Researcher: The surface this nanobody covers is a mostly helical face of a DUF4177 domain-containing protein from Hymenobacter.

The target sequence is: MFKYFTFSLLLLLSTPGYTTPAVAKATAPATATEQYCIVNAVGQADGKAAIKLVVGNRYISGQLMEAAQVNSCSYEVDALNYLATCGWQVISIVPYQFEQGPGTRYILRRVAQ

The starting nanobody is: QVQLVESGGGLVQAGGSLRLSCAASGYPLDTYNVGWFRQAPGKEREGVAAMTAIKGIALYADSVKGRFTISRDKGKNTVYLQMDSLKPEDTATYYCAARFPGSPRPQPEHWGQGTQVTVSS

Modelled complex:
Amino acid sequence: MFKYFTFSLLLLLSTPGYTTPAVAKATAPATATEQYCIVNAVGQADGKAAIKLVVGNRYISGQLMEAAQVNSCSYEVDALNYLATCGWQVISIVPYQFEQGPGTRYILRRVAQ
Amino acid sequence: QVQLVESGGGLVQAGGSLRLSCAASGYPLDTYNVGWFRQAPGKEREGVAAMTAIKGIALYADSVKGRFTISRDKGKNTVYLQMDSLKPEDTATYYCAARFPGSPRPQPEHWGQGTQVTVSS
């Protein structure tokens, strides 16, 4: 690592554009934070899904109505599209075996609003 | 379009009950996600209870589960918050709010004027 990057040691061999992706994670201001949520979707016999927004123990303003909307969806795409209008981005899609049956777990992220 | 009017607030002793109403005009309220929010002086506004558009699935903040019940009456175009076992910390201005499921924003589009609930010890 350092040997091949050592000349790049601080930029000696690196190109200017090469460093921009590595610096993309600038720290947000102290009052702004990233939030995460999880959507669990369990397949049902009729081709629909039982969908639930999972939030942590801490309640966040506005998430109660988001959970209500997501939990009313019968198709995963409707829940995800709704969450996109709320600023959520899917960052991970995980096949998952729930107690009720096979399904999918989505991990989403957004900057605090 | 949709106009929301809350009523039913007042002064009540701890352990008592109140029923808040949110009467809607201009459009069927059951096509909206509807929520009750509250704000005490010096605190951030917080969600208390919500009911989904169409299916009417109720959700509650942990602090009020088992004590508060949201319901609606489609015929009266009205949403209710039954508040039982009231505590002094429930003292706040309570607001009804409605959000269209297809809205491009996460915030409710329509808010009532608020009704004061004061719970004395």

Numbering runs sequentially along each chain, with no antibody scheme. How do the two meet?

Modeller: Every structure and binding effect here is predicted by computation, not measured. The binder's F37, A50, T52 and L59 cover a nonpolar patch formed by target L64, M65, A67 and A68. Binder N33 hydrogen-bonds to Q69, and K55 to the backbone of S72. From CDR3, R99 hydrogen-bonds to target Y82 and P106 rests on C86.

Researcher: What happens with A50N in CDR2 and P104T in CDR3?

Modeller: The pair is computed to be unfavorable. A50 sits against target L64 and M65, while P104 only grazes T85, and the mutant has no reliable binding pose. A polar amide may suit that greasy patch poorly, but the two effects cannot be separated.

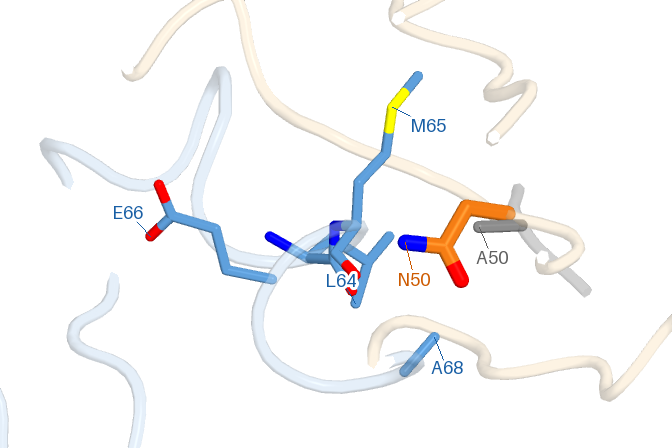
A50N is shown near target L64, M65, E66 and A68, with the old side chain gray, the new one orange and target residues blue. These views use one predicted model apiece and draw its polar contacts as dashes; the discussion ignores those that don't recur across predictions.

Researcher: And T52N with K55Y, both in CDR2?

Modeller: Predicted affinity decreases. The starting residues touch target A68 and bond to the S72 backbone, whereas the mutant cannot be placed with confidence. Both new side chains are bulkier, and either could be responsible.

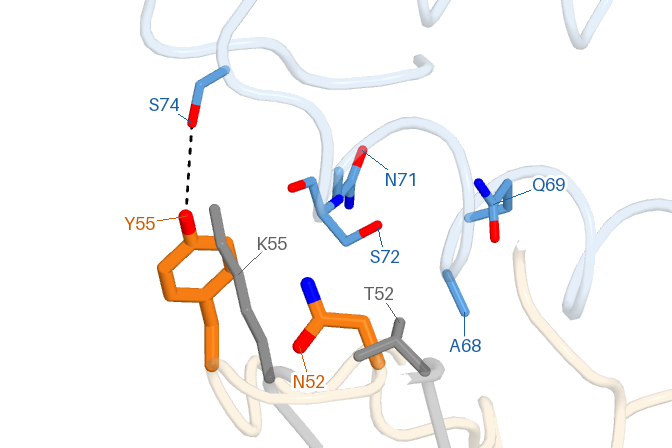
T52N and K55Y are shown with target A68, Q69, N71, S72 and S74.

Researcher: What about T52S with I57V in the same loop?

Modeller: That is a predicted gain, and this mutant becomes the running best. S52 keeps the contact with target A68, and V57 lies against N71 and S72, where isoleucine only brushed S72. Binder F37 also reaches S61, though R99 no longer packs against Y82. Each mutation removes a methyl group, perhaps letting the loop settle closer, but neither can be credited alone.

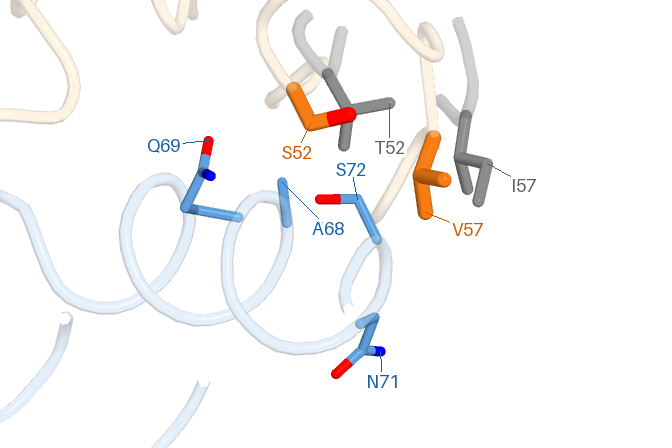
T52S and I57V are shown with target A68, Q69, N71 and S72.

Researcher: How does K55F in CDR2 compare with that?

Modeller: It is expected to be a much weaker binder. In the running best, K55 lies along target S72 and hydrogen-bonds to its backbone and to S74. Phenylalanine's ring cannot donate those bonds, and no dependable pose emerges. The lysine probably anchors this edge, which would also fit the earlier result with tyrosine.

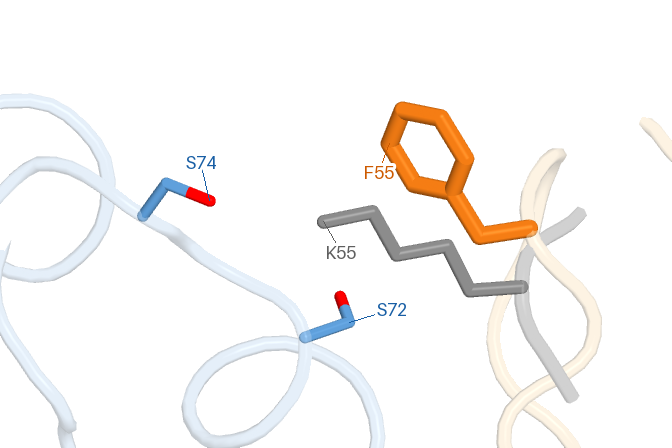
K55F is shown with target S72 and S74.

Researcher: What does V57T do, further along CDR2?

Modeller: Predicted affinity is essentially unchanged, so valine stays. Threonine has nearly the same branched shape and meets the same target residues, N71 and S72. Shape seems to matter more than polarity here.

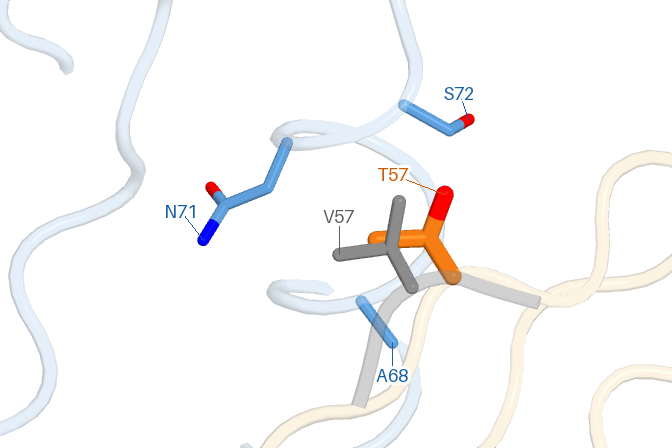
V57T is shown with target A68, N71 and S72.

Researcher: Suppose S52G in CDR2 is combined with P104I in CDR3.

Modeller: The mutant ranks worse. Serine sits against target A68, but glycine only skims A68, Q69 and S72. I104 makes faint contact with T85 and C86, little more than proline does. Lost packing or looser loops could explain it, since glycine adds backbone freedom and so does removing proline.

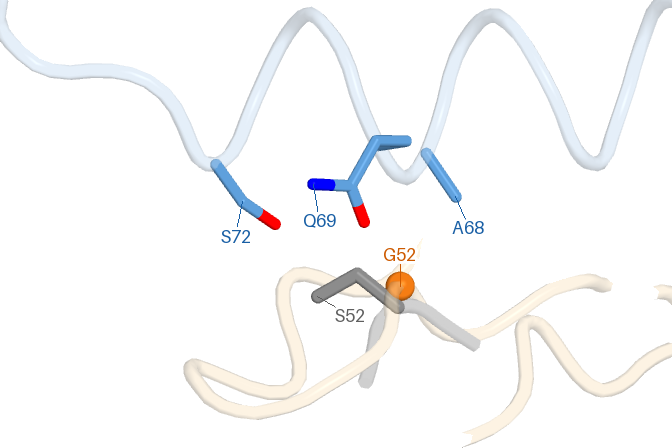
S52G is shown with target A68, Q69 and S72.

Researcher: And L59E, at the end of CDR2?

Modeller: It is computed to be neutral, and leucine is kept. Glutamate preserves the contacts with target L64, A67 and A68 and adds a hydrogen bond to N71. The cost of drawing a charge out of water may cancel what that bond offers.

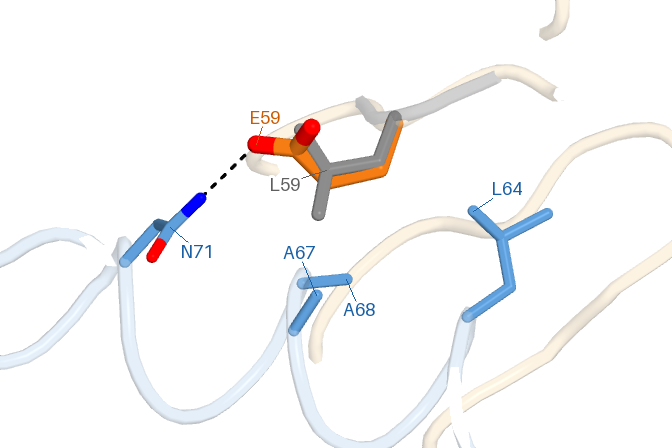
L59E is shown with target L64, A67, A68 and N71.

Researcher: What about I54K, at the tip of CDR2?

Modeller: Predicted affinity increases sharply, making this the running best. Neither isoleucine nor lysine has a lasting target contact, so the differences lie elsewhere. Binder N33 gives up packing against Q69 and bonds to the M65 backbone, S52 now touches Q69, and the A53 backbone hydrogen-bonds to Q69. Lysine may suit an exposed position and help the loop seat itself, though its own contacts offer no explanation.

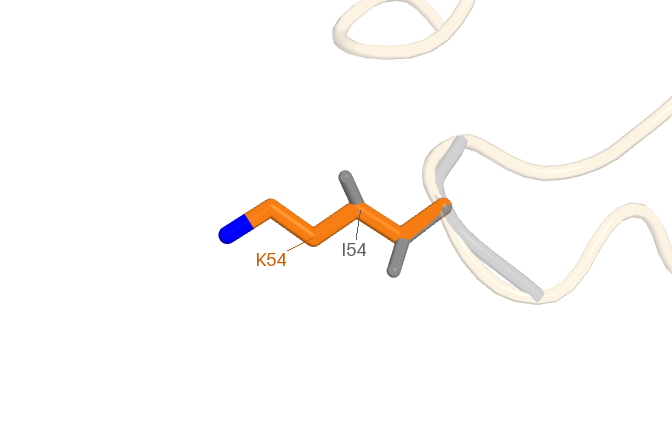
I54K is shown with the old binder laid onto the new pose and no target residue close enough to draw.

Researcher: How does N33W in CDR1 fare?

Modeller: It brings a large predicted loss. N33 nestles against target M65 and bonds to its backbone, while the tryptophan mutant has no trustworthy pose. The indole ring is probably too big for this central position.

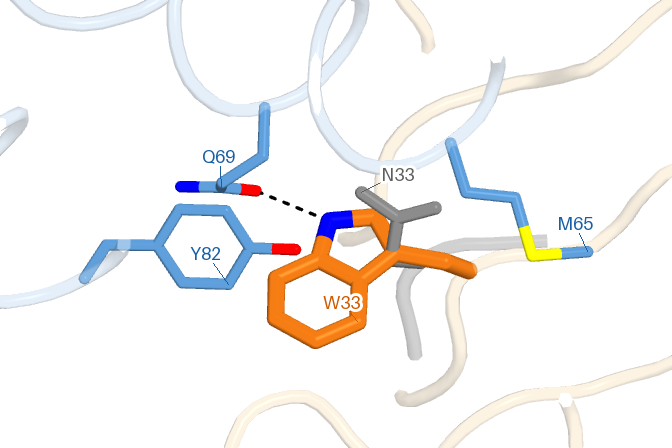
N33W is shown with target M65, Q69 and Y82.

Researcher: And P104Y in CDR3?

Modeller: That is computed to be strongly unfavorable. Tyrosine, like proline, hardly reaches target T85. Binder R99 picks up M65, but the contacts that arrived with I54K disappear: N33 to the M65 backbone, and S52 and A53 to Q69. Proline may hold CDR3 in a shape that supports the rest of the interface.

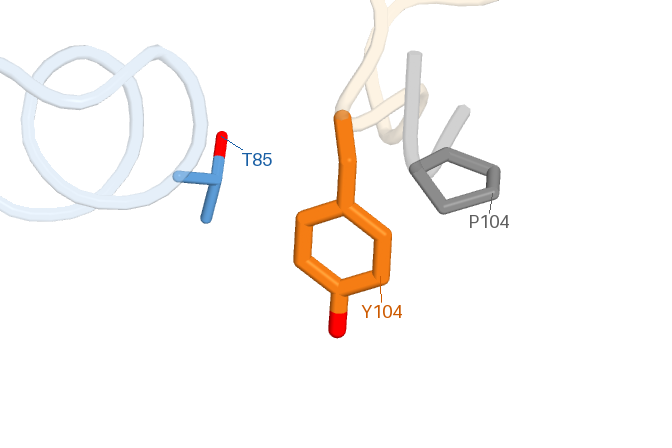
P104Y is shown with target T85, the old binder laid onto the new pose.

Researcher: What happens with Q107S, also in CDR3?

Modeller: Predicted affinity decreases. Glutamine lightly touches target S61 and Q113, and the shorter serine keeps hold of neither. The same contacts from binder N33, S52 and A53 vanish, suggesting that this arrangement is sensitive to changes at the rim.

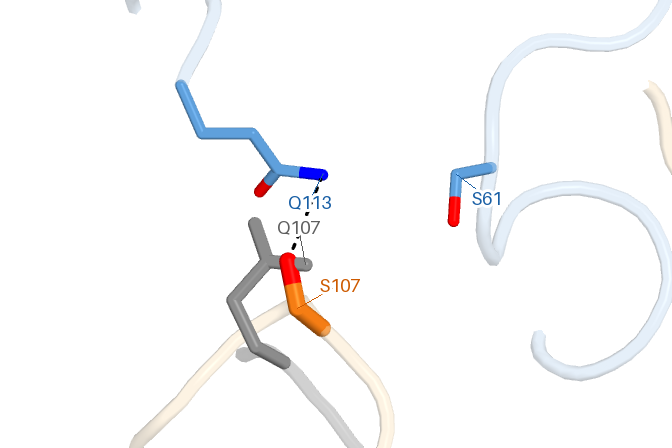
Q107S is shown with target S61 and Q113.

Researcher: What about R105L in that loop?

Modeller: It is expected to be a weaker binder. Arginine just brushes target T85, and leucine finds no steady partner. Again the N33 bond to M65 and the S52 and A53 contacts with Q69 are lost. A greasy side chain with nothing to cover may be a liability, but the distant losses have no clear cause.

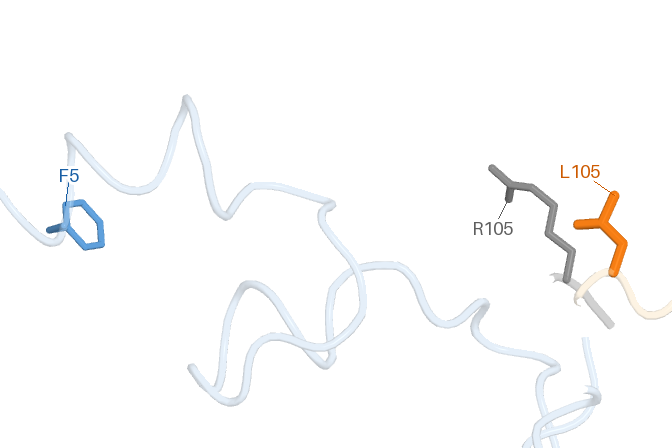
R105L is shown with target F5.

Researcher: And M51V with A53H in CDR2?

Modeller: Together they rank worse. Position 51 only grazes target A68 either way, and H53 bonds to Q69 in place of the alanine's backbone bond. Binder V57 gains contact with N71 and R99 with M65, but N33 loses its M65 bond, and S52 and P101 come away from Q69. Histidine may crowd Q69, though the valine could contribute too.

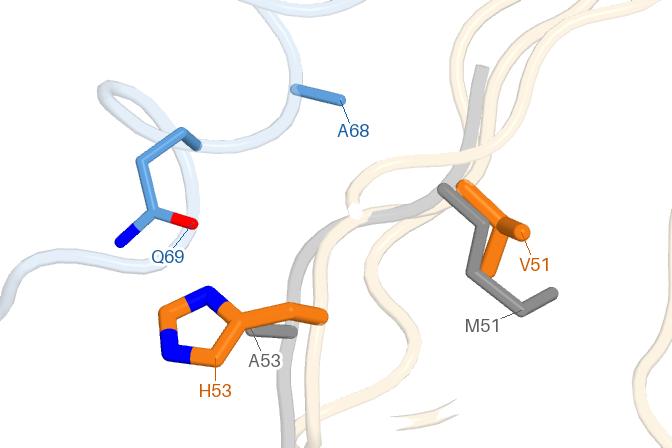
A53H and M51V are shown with target A68 and Q69.

Researcher: What does M51Y do by itself?

Modeller: It gives a predicted loss. Tyrosine touches target A68 as faintly as methionine does, while the N33 bond to M65 and the P101 contact with Q69 go. Both also go in the mutant containing M51V, so methionine may help support the binder's own loops.

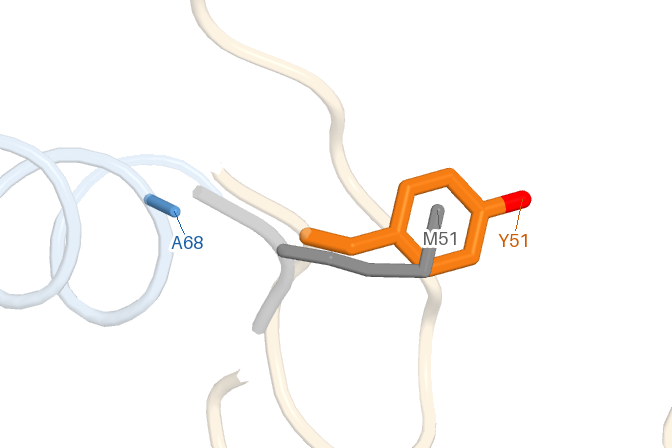
M51Y is shown with target A68.

Researcher: How about G35L, at the base of CDR1?

Modeller: Predicted affinity falls steeply. Glycine lies just within reach of target M65, and with leucine no convincing pose is found. Having no side chain here probably leaves room for the target's methionine.

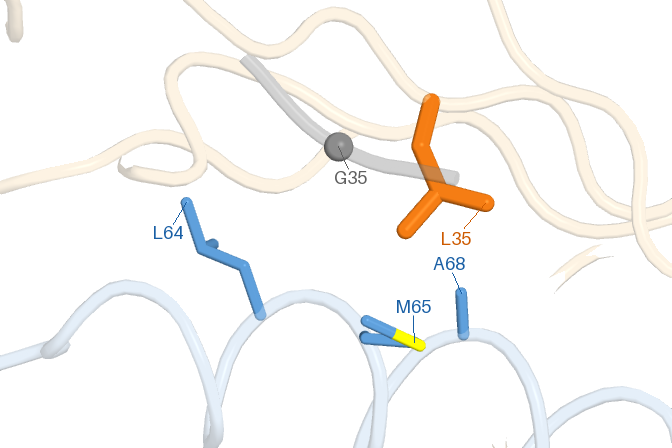
G35L is shown with target L64, M65 and A68.

Researcher: And N33V in CDR1?

Modeller: This is computed to be favorable, and it becomes the running best. Valine gives up the bond to the M65 backbone but packs against target M65, Q69 and Y82. Binder P101 leaves Q69 and forms a backbone hydrogen bond to T85. A compact nonpolar group seems to fill a space too tight for tryptophan, and the asparagine's bond appears dispensable.

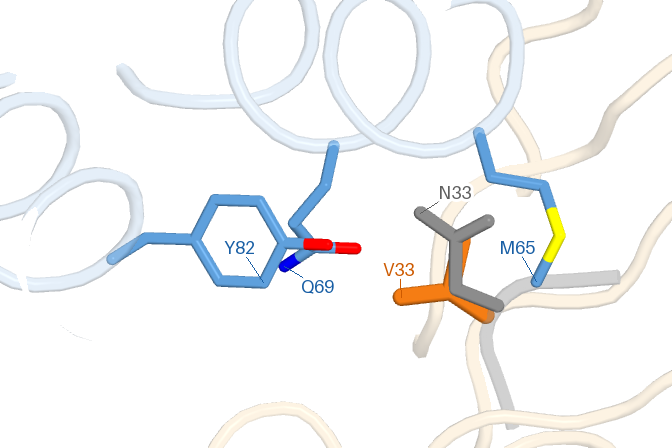
N33V is shown with target M65, Q69 and Y82.

Researcher: What about P28N in CDR1 with F100S in CDR3?

Modeller: The mutant ranks worse. Neither position has a persistent target contact before or after, and binder R99 even gains a hydrogen bond to Y82. The contacts leave this result unexplained, although either original residue might stabilize its loop.

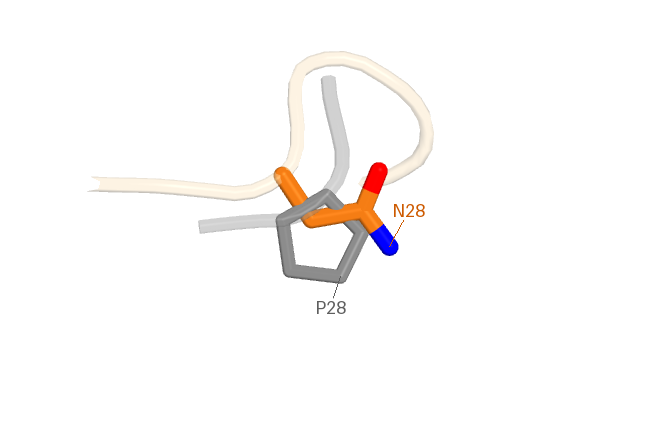
P28N is shown with no target residue close enough to draw.

Researcher: How do S52D in CDR2 and P104L in CDR3 fare together?

Modeller: They amount to a predicted loss, and the pose shifts. Position 52 moves from target A68 and Q69 to A68, N71 and S72. L104 meets N81 and Y82 and bonds through its backbone to T85, where proline scarcely touches. Binder V33 gains A68, and A53 and K54 engage S72. However, A50 leaves M65, A53 loses its Q69 bond and K55 loses its bond to the S72 backbone. The new contacts apparently do not repay the old, and either mutation could drive the shift.

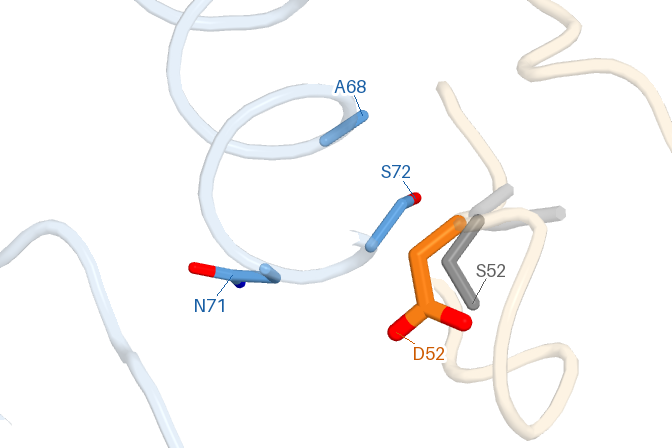
S52D is shown with target A68, N71 and S72, the old binder laid onto the new pose.

Researcher: And P108G in CDR3?

Modeller: Predicted affinity stays about level, so proline remains. Its contact with target M65 disappears, as do those of binder P106 with C86 and Q113 and the Q107 hydrogen bond to Q113. The contacts do not explain this tolerance, though those particular ones may contribute little.

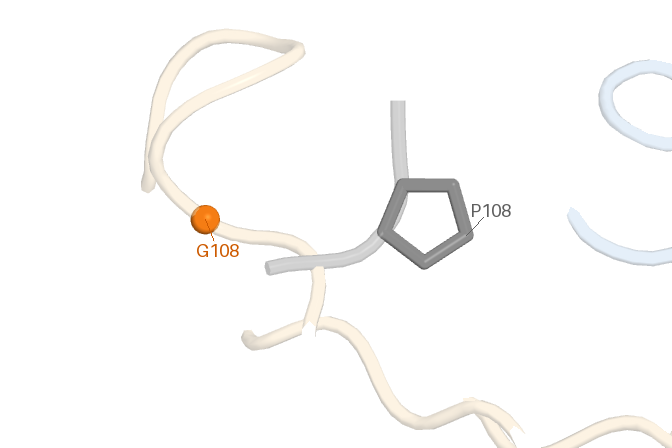
P108G is shown with the old binder laid onto the new pose and no target residue close enough to draw.

Researcher: Which design comes out best overall?

Modeller: The one carrying N33V, T52S, I54K and I57V. It has a confidently modelled interface and is expected to be a much stronger binder than the start.

Its sequence is: QVQLVESGGGLVQAGGSLRLSCAASGYPLDTYVVGWFRQAPGKEREGVAAMSAKKGVALYADSVKGRFTISRDKGKNTVYLQMDSLKPEDTATYYCAARFPGSPRPQPEHWGQGTQVTVSS

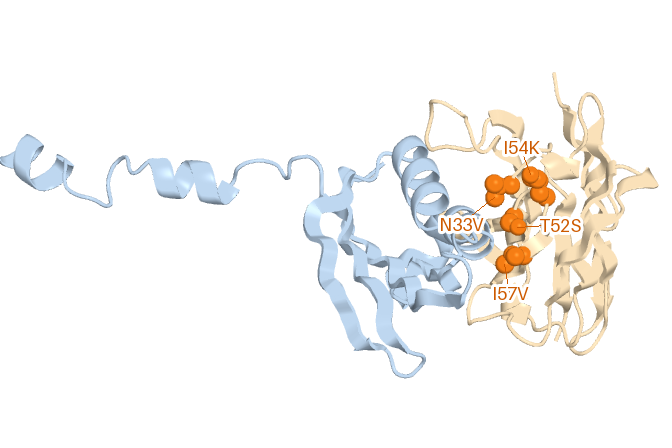
The final complex is shown with the target pale blue, the binder pale orange and side chains that differ from the start as orange spheres.

Researcher: So what does this target want from a binder?

Modeller: The predictions favor a close, mostly nonpolar fit around target M65, supplied by binder V33, F37 and A50, with G35 leaving room. They favor a small serine at 52 against A68 and Q69, and the A53 backbone bonded to Q69. Lysine is preferred at 55, bonding to S72 and S74, and over isoleucine at 54, away from the target. In CDR3, R99 and P101 hold target T85, with P101 also covering Y82. There is latitude for valine or threonine at 57, leucine or glutamate at 59, and proline or glycine at 108.

The predictions argue against bulk at 33 or 35, aromatic rings at 55, and casually replacing M51, P104, R105 or Q107, which seem to matter more than their light contacts suggest. On this surface, they favor snug packing and well-seated loops over simply adding hydrogen bonds.